A binder for this site has to suit several kinds of chemistry at once. The target, a bacterial PadR-family transcription regulator domain, presents helices bearing aromatic, acidic and basic side chains, beside strands and a loop containing glycine and proline. A 66-residue minibinder must cover the nonpolar patches without burying charges that have no partner.

Target sequence: MPPRRKQQYRHLPAFILLALAEEPIHGGAVLNVLSQRIPLFKPDSAAVYRTLQQLEDEAQVVSSWDTSGSGPARRVYRLTQAGWDKLEGWREDIEMRMANLRYFLDTYAEIRSHRKV

Starting binder: LPVFDDIAELIGHQLFYSATASKDELDNWERHLRGFEASGLYSERDLRMAREILAHARAYFAKRNQ

Backbone model:
């Protein structure tokens, strides 16, 4: 198995943008959505915060305080139009990567079937 | 109590646990934040975010304990 030294997920920005495309959400909920809905995907909260910060620096998200609820004030993140455009770019990239990975898996299975025989 | 090696670890933890933090946890967040402030290593943006989350969490703690 390839070694994993940290929770380094190449597509963390893509999945954060995807979650925000569904609805604006507070930062704590972003972590919860990612870890609960995506198989084998457990980014740490520091990585989520740094990625949200980077997305905001790149104008792909904006954030503000929401004091309207019964709990503590929450930092709510929202997708911008630039964020929507970037999300489409991620969709295209992910489609290409899936095609490459499918080729790998099919080719490996074919090779192994000849060697097993 | 958790130990935070940098401010992103503190902020990430705060974002997730601000609704349920105990007094001891809030005090621990404050101690770490004061250390990060004193270090001179972090931006005002990050320091302000940590301060604002802590303030909101303390306000909520006070409200739910009355």
């Amino acid at each position: 198995m390839p070694p994993r030294r940290k929770q380094q997920y190449r597509h963390l920005p893509a999945f954060i943008l995807l979650a925000l495309a569904e609805e604006p959400i507070h930062g704590g909920a972003v972590l919860n959505v990612l870890s609960q809905r995506i198989p084998l995907f457990k980014p740490d909260s520091a990585a989520v915060y740094r990625t949200l910060q980077q997305l905001e620096d790149e104008a792909q998200v904006v954030s503000s305080w929401d004091t309207s609820g019964s709990g503590p004030a929450r930092r709510v993140y929202r997708l911008t139009q630039a964020g929507w455009d970037k999300l489409e770019g991620w969709r295209e990239d992910i489609e290409m990567r899936m095609a490459n990975l499918r080729y790998f898996l099919d080719t490996y299975a074919e090779i192994r079937s000849h060697r097993k025989v | 109590l958790p130990v935070f090696d940098d401010i992103a670890e503190l902020i990430g933890h705060q974002l997730f646990y601000s609704a349920t933090a105990s007094k001891d946890e809030l005090d621990n967040w404050e101690r770490h934040l004061r250390g990060f402030e004193a270090s001179g290593l972090y931006s005002e943006r990050d320091l302000r975010m940590a301060r604002e989350i802590l303030a909101h969490a303390r306000a909520y703690f006070a409200k739910r304990n009355q």

All structures and binding effects here are model predictions, not experimental findings. Substitutions always refer to the binder.

At the start, binder helix 1 lies against target G28, L31, N32, Y49 and R50, and the following loop reaches P72. Binder helix 3 runs from target E56 and D57, past Y49 and W65, to G71 and P72.

## Variant 1: A8I/R45H

The A8I/R45H variant shows far poorer predicted binding than the starting design. In helix 1, I8 extends the alanine's contact with target R50 to A46 and Y49, while binder M49 loses Y49. In helix 3, H45 gives up the arginine's salt bridges to target E56 and D57. Crowding near Y49, lost charge pairing or both may be responsible.

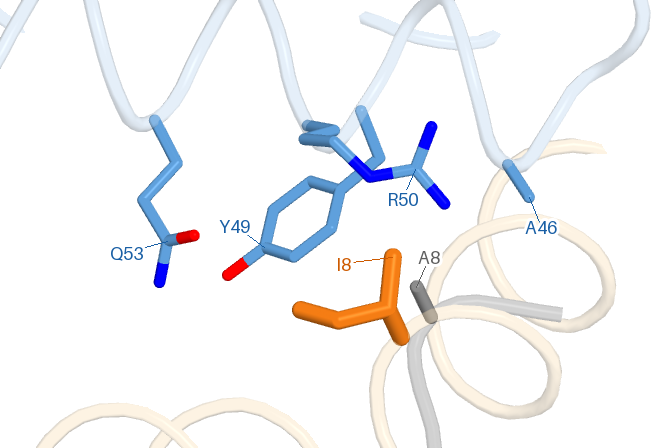
A8I near target A46, Y49, R50 and Q53, with the old side chain gray, the new one orange and target residues blue. The close-ups each come from a single predicted structure, whose polar contacts are dashed; the discussion ignores those that don't recur across predictions.

## Variant 2: M49D/E52W

According to the prediction, M49D/E52W binds far worse than the starting design. Binder M49 lay against target Y49, W65 and R75, and E52 hydrogen-bonded to W65. The variant cannot be placed reliably, so its contacts are unknown. Aspartate plausibly suits this aromatic surface poorly, and tryptophan may be too bulky.

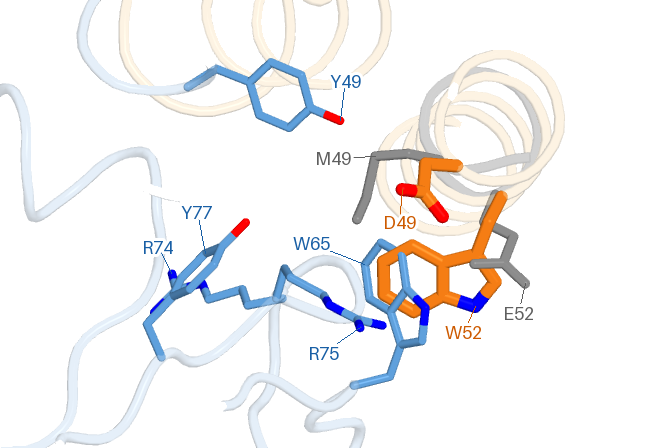
M49D/E52W laid onto the earlier design's pose, near target Y49, W65 and R75.

## Variant 3: A8S/S18I

The binder with A8S/S18I is predicted to outbind the starting design and becomes the best design so far. S8 keeps the contact with target R50. In the binder loop, S18 only grazed target P72, whereas I18 rests against P72 and R74, probably covering their nonpolar carbons. Binder E9 gains target A46, and K63 hydrogen-bonds to the target S70 backbone, although contacts from binder L15 to Y49 and from R45 and D46 to Q53 disappear.

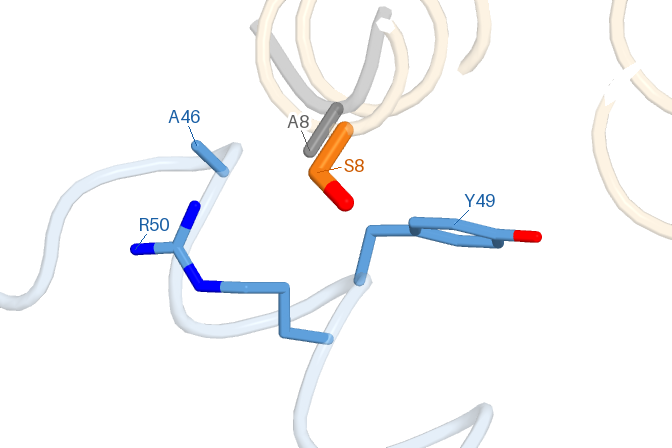
A8S beside target A46, Y49 and R50.

## Variant 4: D46P/Y60K

The D46P/Y60K variant shows far poorer modelled binding than the best design so far. Binder D46 hydrogen-bonded to target Y49, and Y60 covered G71 and P72; no dependable pose emerges for their replacements. Proline may distort helix 3, and lysine lacks a flat ring to lay against the target loop.

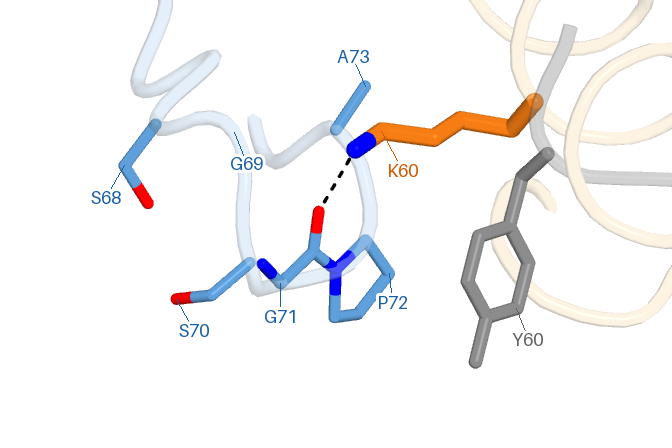
Y60K beside target S70, G71, P72 and A73.

## Variant 5: G12N/F16T

According to the prediction, G12N/F16T binds worse than the best design so far. In helix 1, N12 meets target S45 and Y49 more fully than glycine did. T16, however, only brushes G28, where phenylalanine reached L31 and N32. Lost hydrophobic cover is a likely cost, though asparagine may also fit poorly.

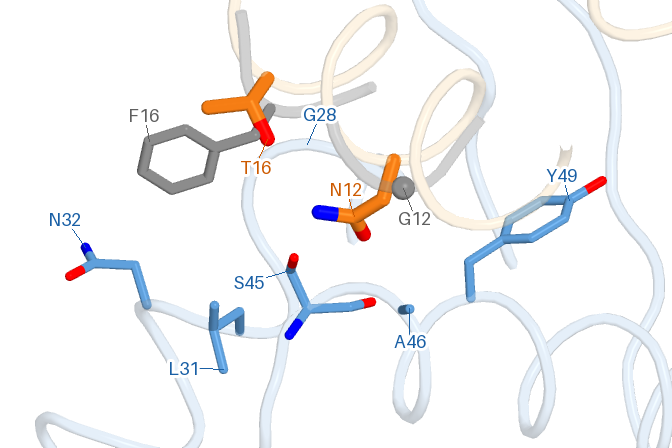
G12N/F16T with target G28, L31, N32, S45 and Y49.

## Variant 6: L15M/I53Y

The binder with L15M/I53Y is expected to outbind the best design so far and takes its place, keeping S8 and I18. M15 retains the leucine's contact with target G27 and also reaches Y49, perhaps through its longer, flexible chain. In helix 3, Y53 meets target W65 as isoleucine did, now ring against ring. Either change could supply the gain.

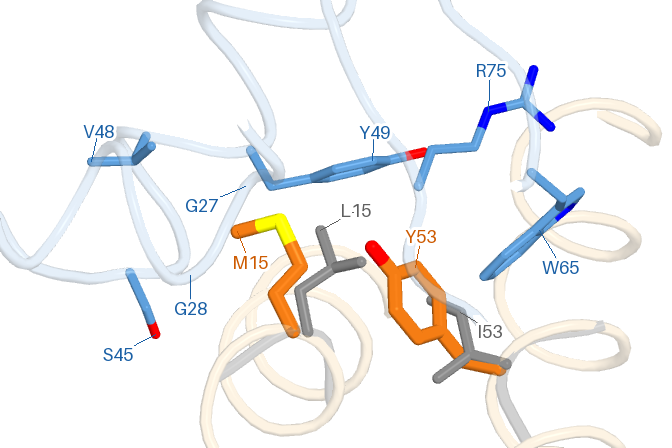
L15M/I53Y with target G27, Y49 and W65.

## Variant 7: S8A/A19D

The S8A/A19D variant shows essentially unchanged predicted binding and is not kept. A8 touches target R50 just as serine does. Binder loop residue D19 keeps target P72 and adds a salt bridge to R74, without net benefit. The serine hydroxyl seems dispensable, which points toward I18 as the source of the gain in variant 3.

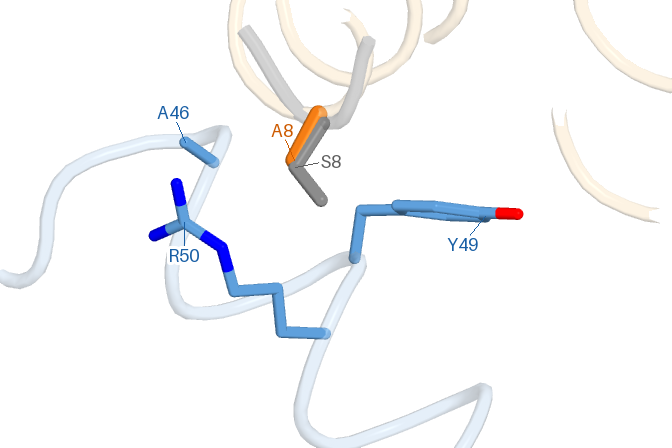
S8A beside target A46, Y49 and R50.

## Variant 8: Y53W/K63E

According to the prediction, Y53W/K63E binds far worse than the best design so far. W53 keeps target W65 and reaches R75, which binder M49 loses, suggesting that the larger ring displaces its neighbor. E63 cannot donate the lysine's hydrogen bond to the target S70 backbone and finds no lasting partner.

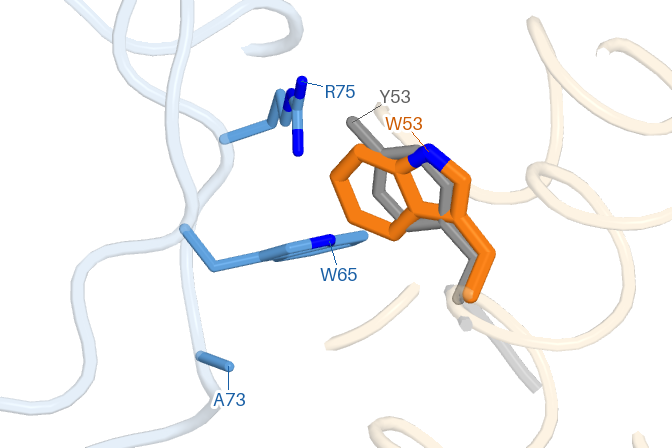
Y53W with target W65, A73 and R75.

## Variant 9: R45N/K63F

The binder with R45N/K63F is predicted to roughly match the best design so far, which stays. N45 forfeits the salt bridges to target E56 and D57 and only skims Q53. F63 loses the bond to target S70, and binder F16 leaves L31. These polar links appear dispensable, casting more suspicion on I8 in variant 1 and W53 in variant 8, though neither is tested alone.

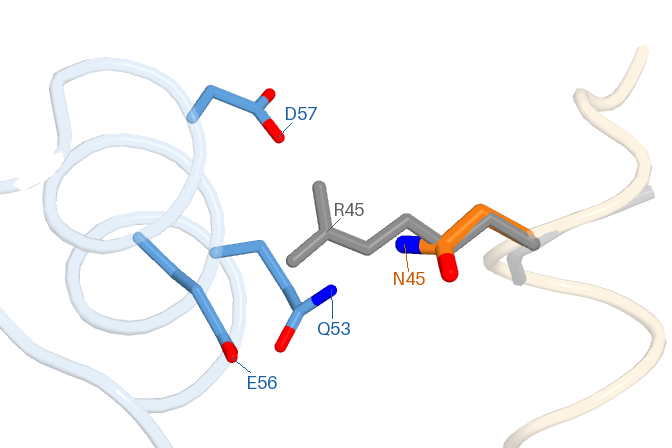
R45N with target Q53, E56 and D57.

## Variant 10: I11W/Y53M

The I11W/Y53M variant shows far poorer computed binding than the best design so far. Binder I11 sat against target Y49 and Y53 against W65, but the variant's placement is too uncertain to assign contacts. Since nonaromatic isoleucine served at position 53 earlier, an oversized W11 is the likelier cause.

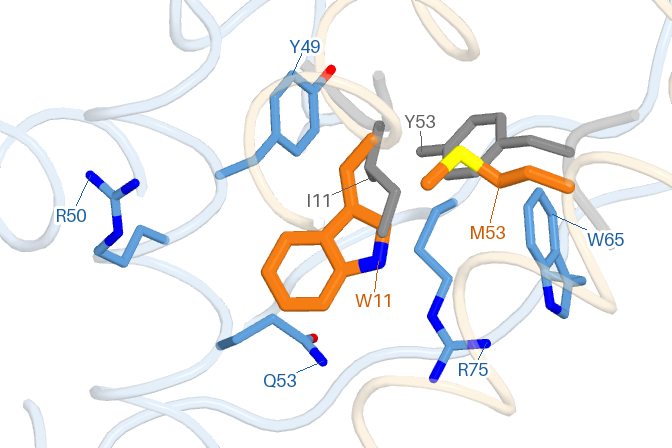
I11W/Y53M near target Y49, R50, Q53, W65 and R75.

## Variant 11: I18S/Y53G

According to the prediction, I18S/Y53G binds worse than the best design so far. S18 keeps target P72 but loses R74, and G53 hardly reaches W65. Binder M49 picks up W65 and S8 gains Y49, while K63 releases S70. Both substitutions remove nonpolar surface, and glycine may also loosen helix 3.

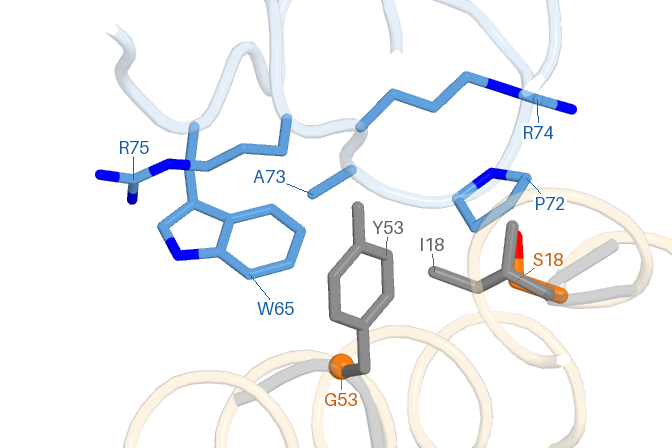
I18S/Y53G with target W65, P72 and R74.

## Variant 12: E9D/A19V

The binder with E9D/A19V is expected to roughly match the best design so far and is not kept. In helix 1, the shorter D9 nearly loses target A46, while V19 touches P72 as alanine did. Both positions seem to tolerate modest changes.

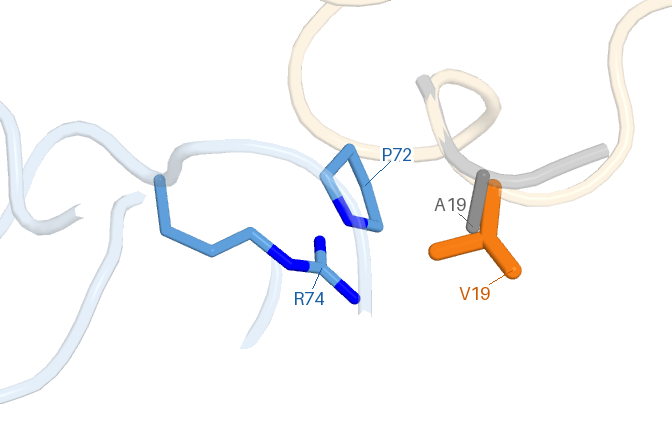
A19V beside target P72 and R74.

## Variant 13: S8D/Y60I

The S8D/Y60I variant shows poorer predicted binding than the best design so far. D8 adds target Y49 and a salt bridge to R50, and binder E52 pairs with R75. I60 keeps target P72 but loses G71; binder I18 shifts from P72 to W65, and K63 releases S70. A looser hold on the target loop may outweigh the new charge pairs, or aspartate may be costly to bury.

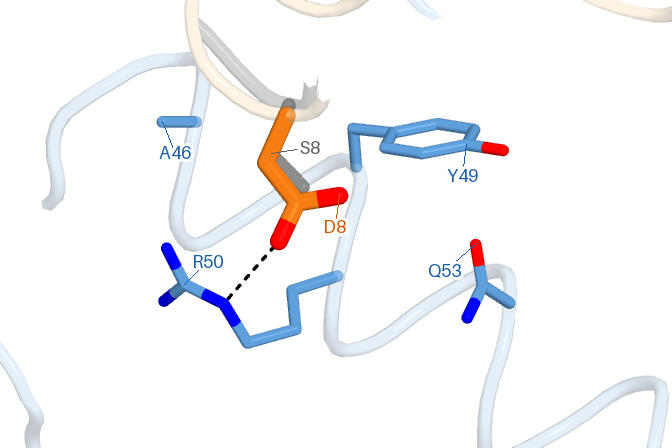
S8D with target A46, Y49, R50 and Q53.

## Variant 14: D6S/M15W

According to the prediction, D6S/M15W binds about as well as the best design so far, which stays. Binder loop residue D6 only grazed target R50, and S6 has no stable contact. W15 keeps target G27 and Y49, adds G28, S45, V48 and L52, and makes a backbone hydrogen bond with R74. There is evidently room for a large ring, but the contacts do not explain the lack of gain.

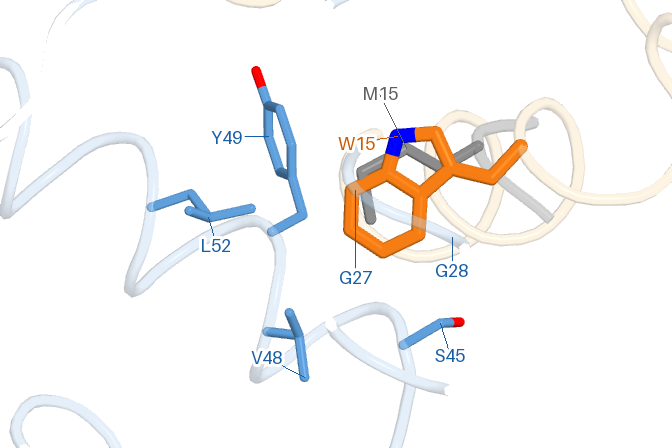
M15W among target G27, G28, S45, V48, Y49 and L52.

## Variant 15: I18S/Y53T

The binder with I18S/Y53T is predicted to underperform the best design so far. S18 loses target R74 and scarcely meets P72, while T53 makes only marginal contact with W65. Binder M49 again picks up W65, and E9 and K63 lose their partners. Threonine, like glycine, seems too small, but I18S accompanies both, so the effects remain entangled.

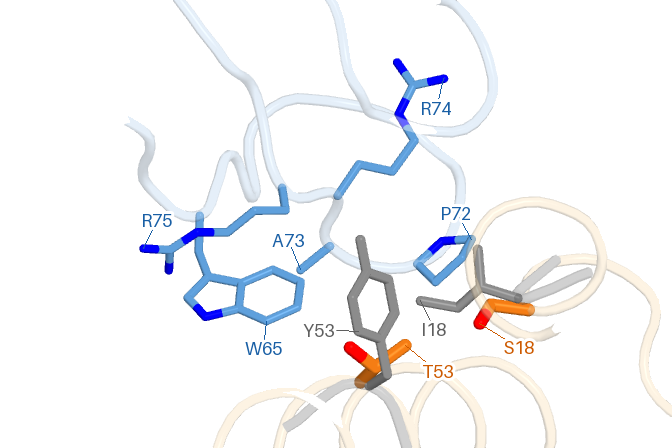
I18S/Y53T with target W65, P72 and R74.

## Variant 16: D46N/E52L

The D46N/E52L variant shows about the same modelled binding as the best design so far and is not kept. N46 preserves the hydrogen bond to target Y49 and adds one to Q53. L52 stays against target W65 without the glutamate's hydrogen bond. Neither acidic charge appears essential, unless the effects cancel.

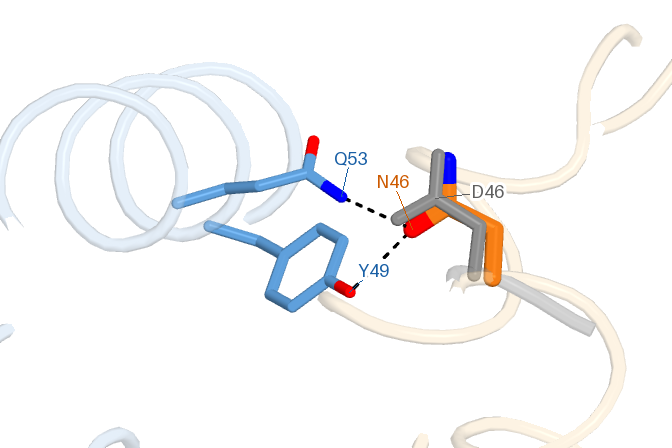
D46N with target Y49 and Q53.

## Variant 17: E9M/I11D

According to the prediction, E9M/I11D binds far worse than the best design so far. Binder E9 touched target A46 and I11 touched Y49; the variant has no trustworthy pose. Position 9 tolerated a weakened contact earlier, so the stronger suspect is a carboxylate replacing the nonpolar partner of Y49.

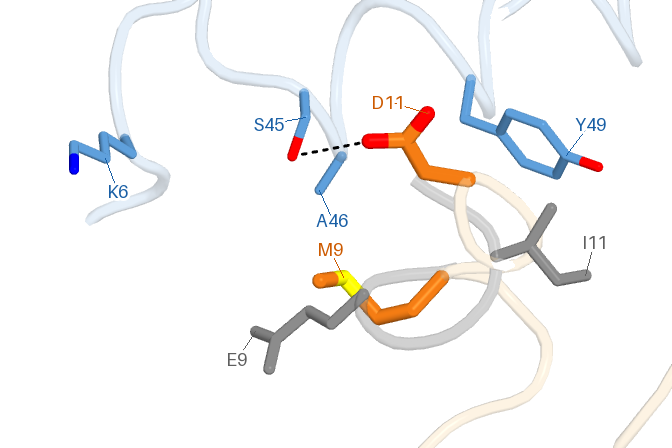
E9M/I11D near target S45, A46 and Y49.

## Variant 18: I11L/I18D

The binder with I11L/I18D is expected to underperform the best design so far. L11 preserves the contact with target Y49, but D18 abandons P72 and R74, despite the arginine's opposite charge. Binder M49 loses Y49, and E9 and K63 again disengage. As leucine is a conservative change, the loss probably reflects position 18 needing a hydrophobic side chain.

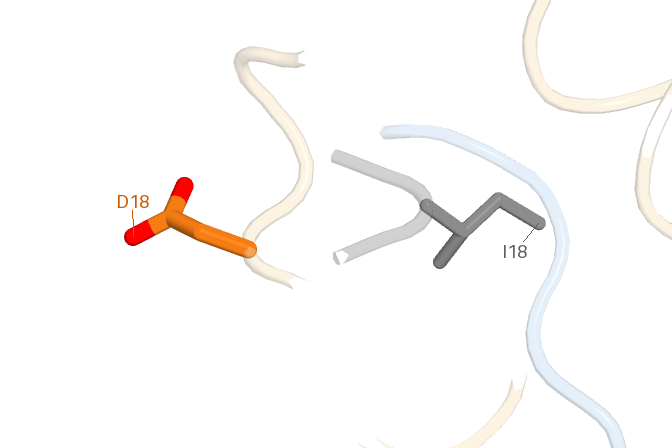
I18D with the old binder laid onto the new pose and no target residue close enough to draw.

## Variant 19: F16K/A19Y

The F16K/A19Y variant shows poorer predicted binding than the best design so far. K16 retains little of the phenylalanine's contact with target L31. Y19 keeps P72 and hydrogen-bonds to the target A73 backbone, but binder I18 moves from P72 and R74 to W65. Losing the ring at position 16, displacing I18 or both could account for this.

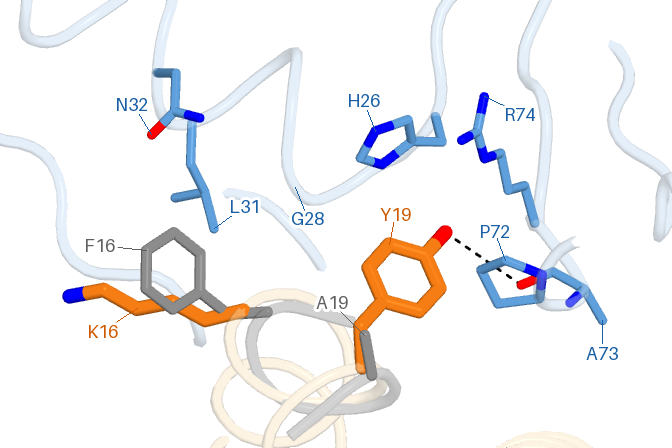
F16K/A19Y with target L31, N32, P72, A73 and R74.

## The best design

Variant 6, carrying A8S/L15M/S18I/I53Y, is the best overall. It is predicted to bind far better than the starting design, with a confidently modelled interface.

Final binder: LPVFDDISELIGHQMFYIATASKDELDNWERHLRGFEASGLYSERDLRMAREYLAHARAYFAKRNQ

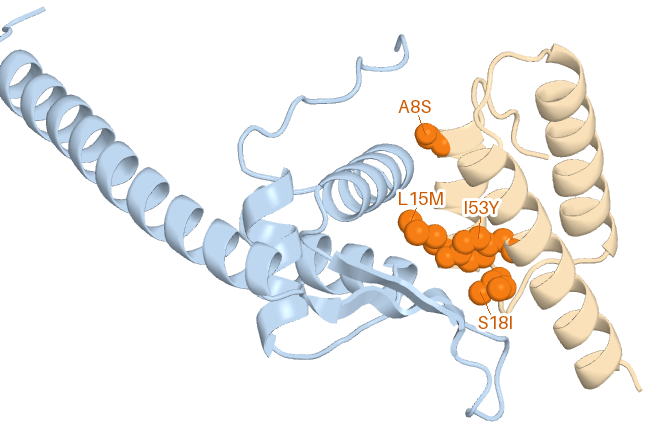
The final complex, with the target pale blue, the binder pale orange and side chains that differ from the start as orange spheres.

## What this target wants

The predictions favor nonpolar cover of target Y49, W65 and P72, though paired substitutions make each assignment an inference. Around target Y49, they favor a medium aliphatic side chain at binder position 11, methionine at 15 (tryptophan also fits) and 49, and a hydrogen-bonding aspartate or asparagine at 46. Nearby, position 8 does best small and uncharged, and 16 as phenylalanine against target L31. Target W65 is best matched by tyrosine at binder 53, and the target loop by isoleucine at 18 and tyrosine at 60.

Binder positions 6, 9, 19, 45, 52 and 63 tolerate at least some changes, and added salt bridges bring no evident predicted gain. The predictions disfavor charges at binder 11, 16, 18, 49 and 60, tryptophan at 11 or 53, very small residues at 18 or 53, and proline within helix 3.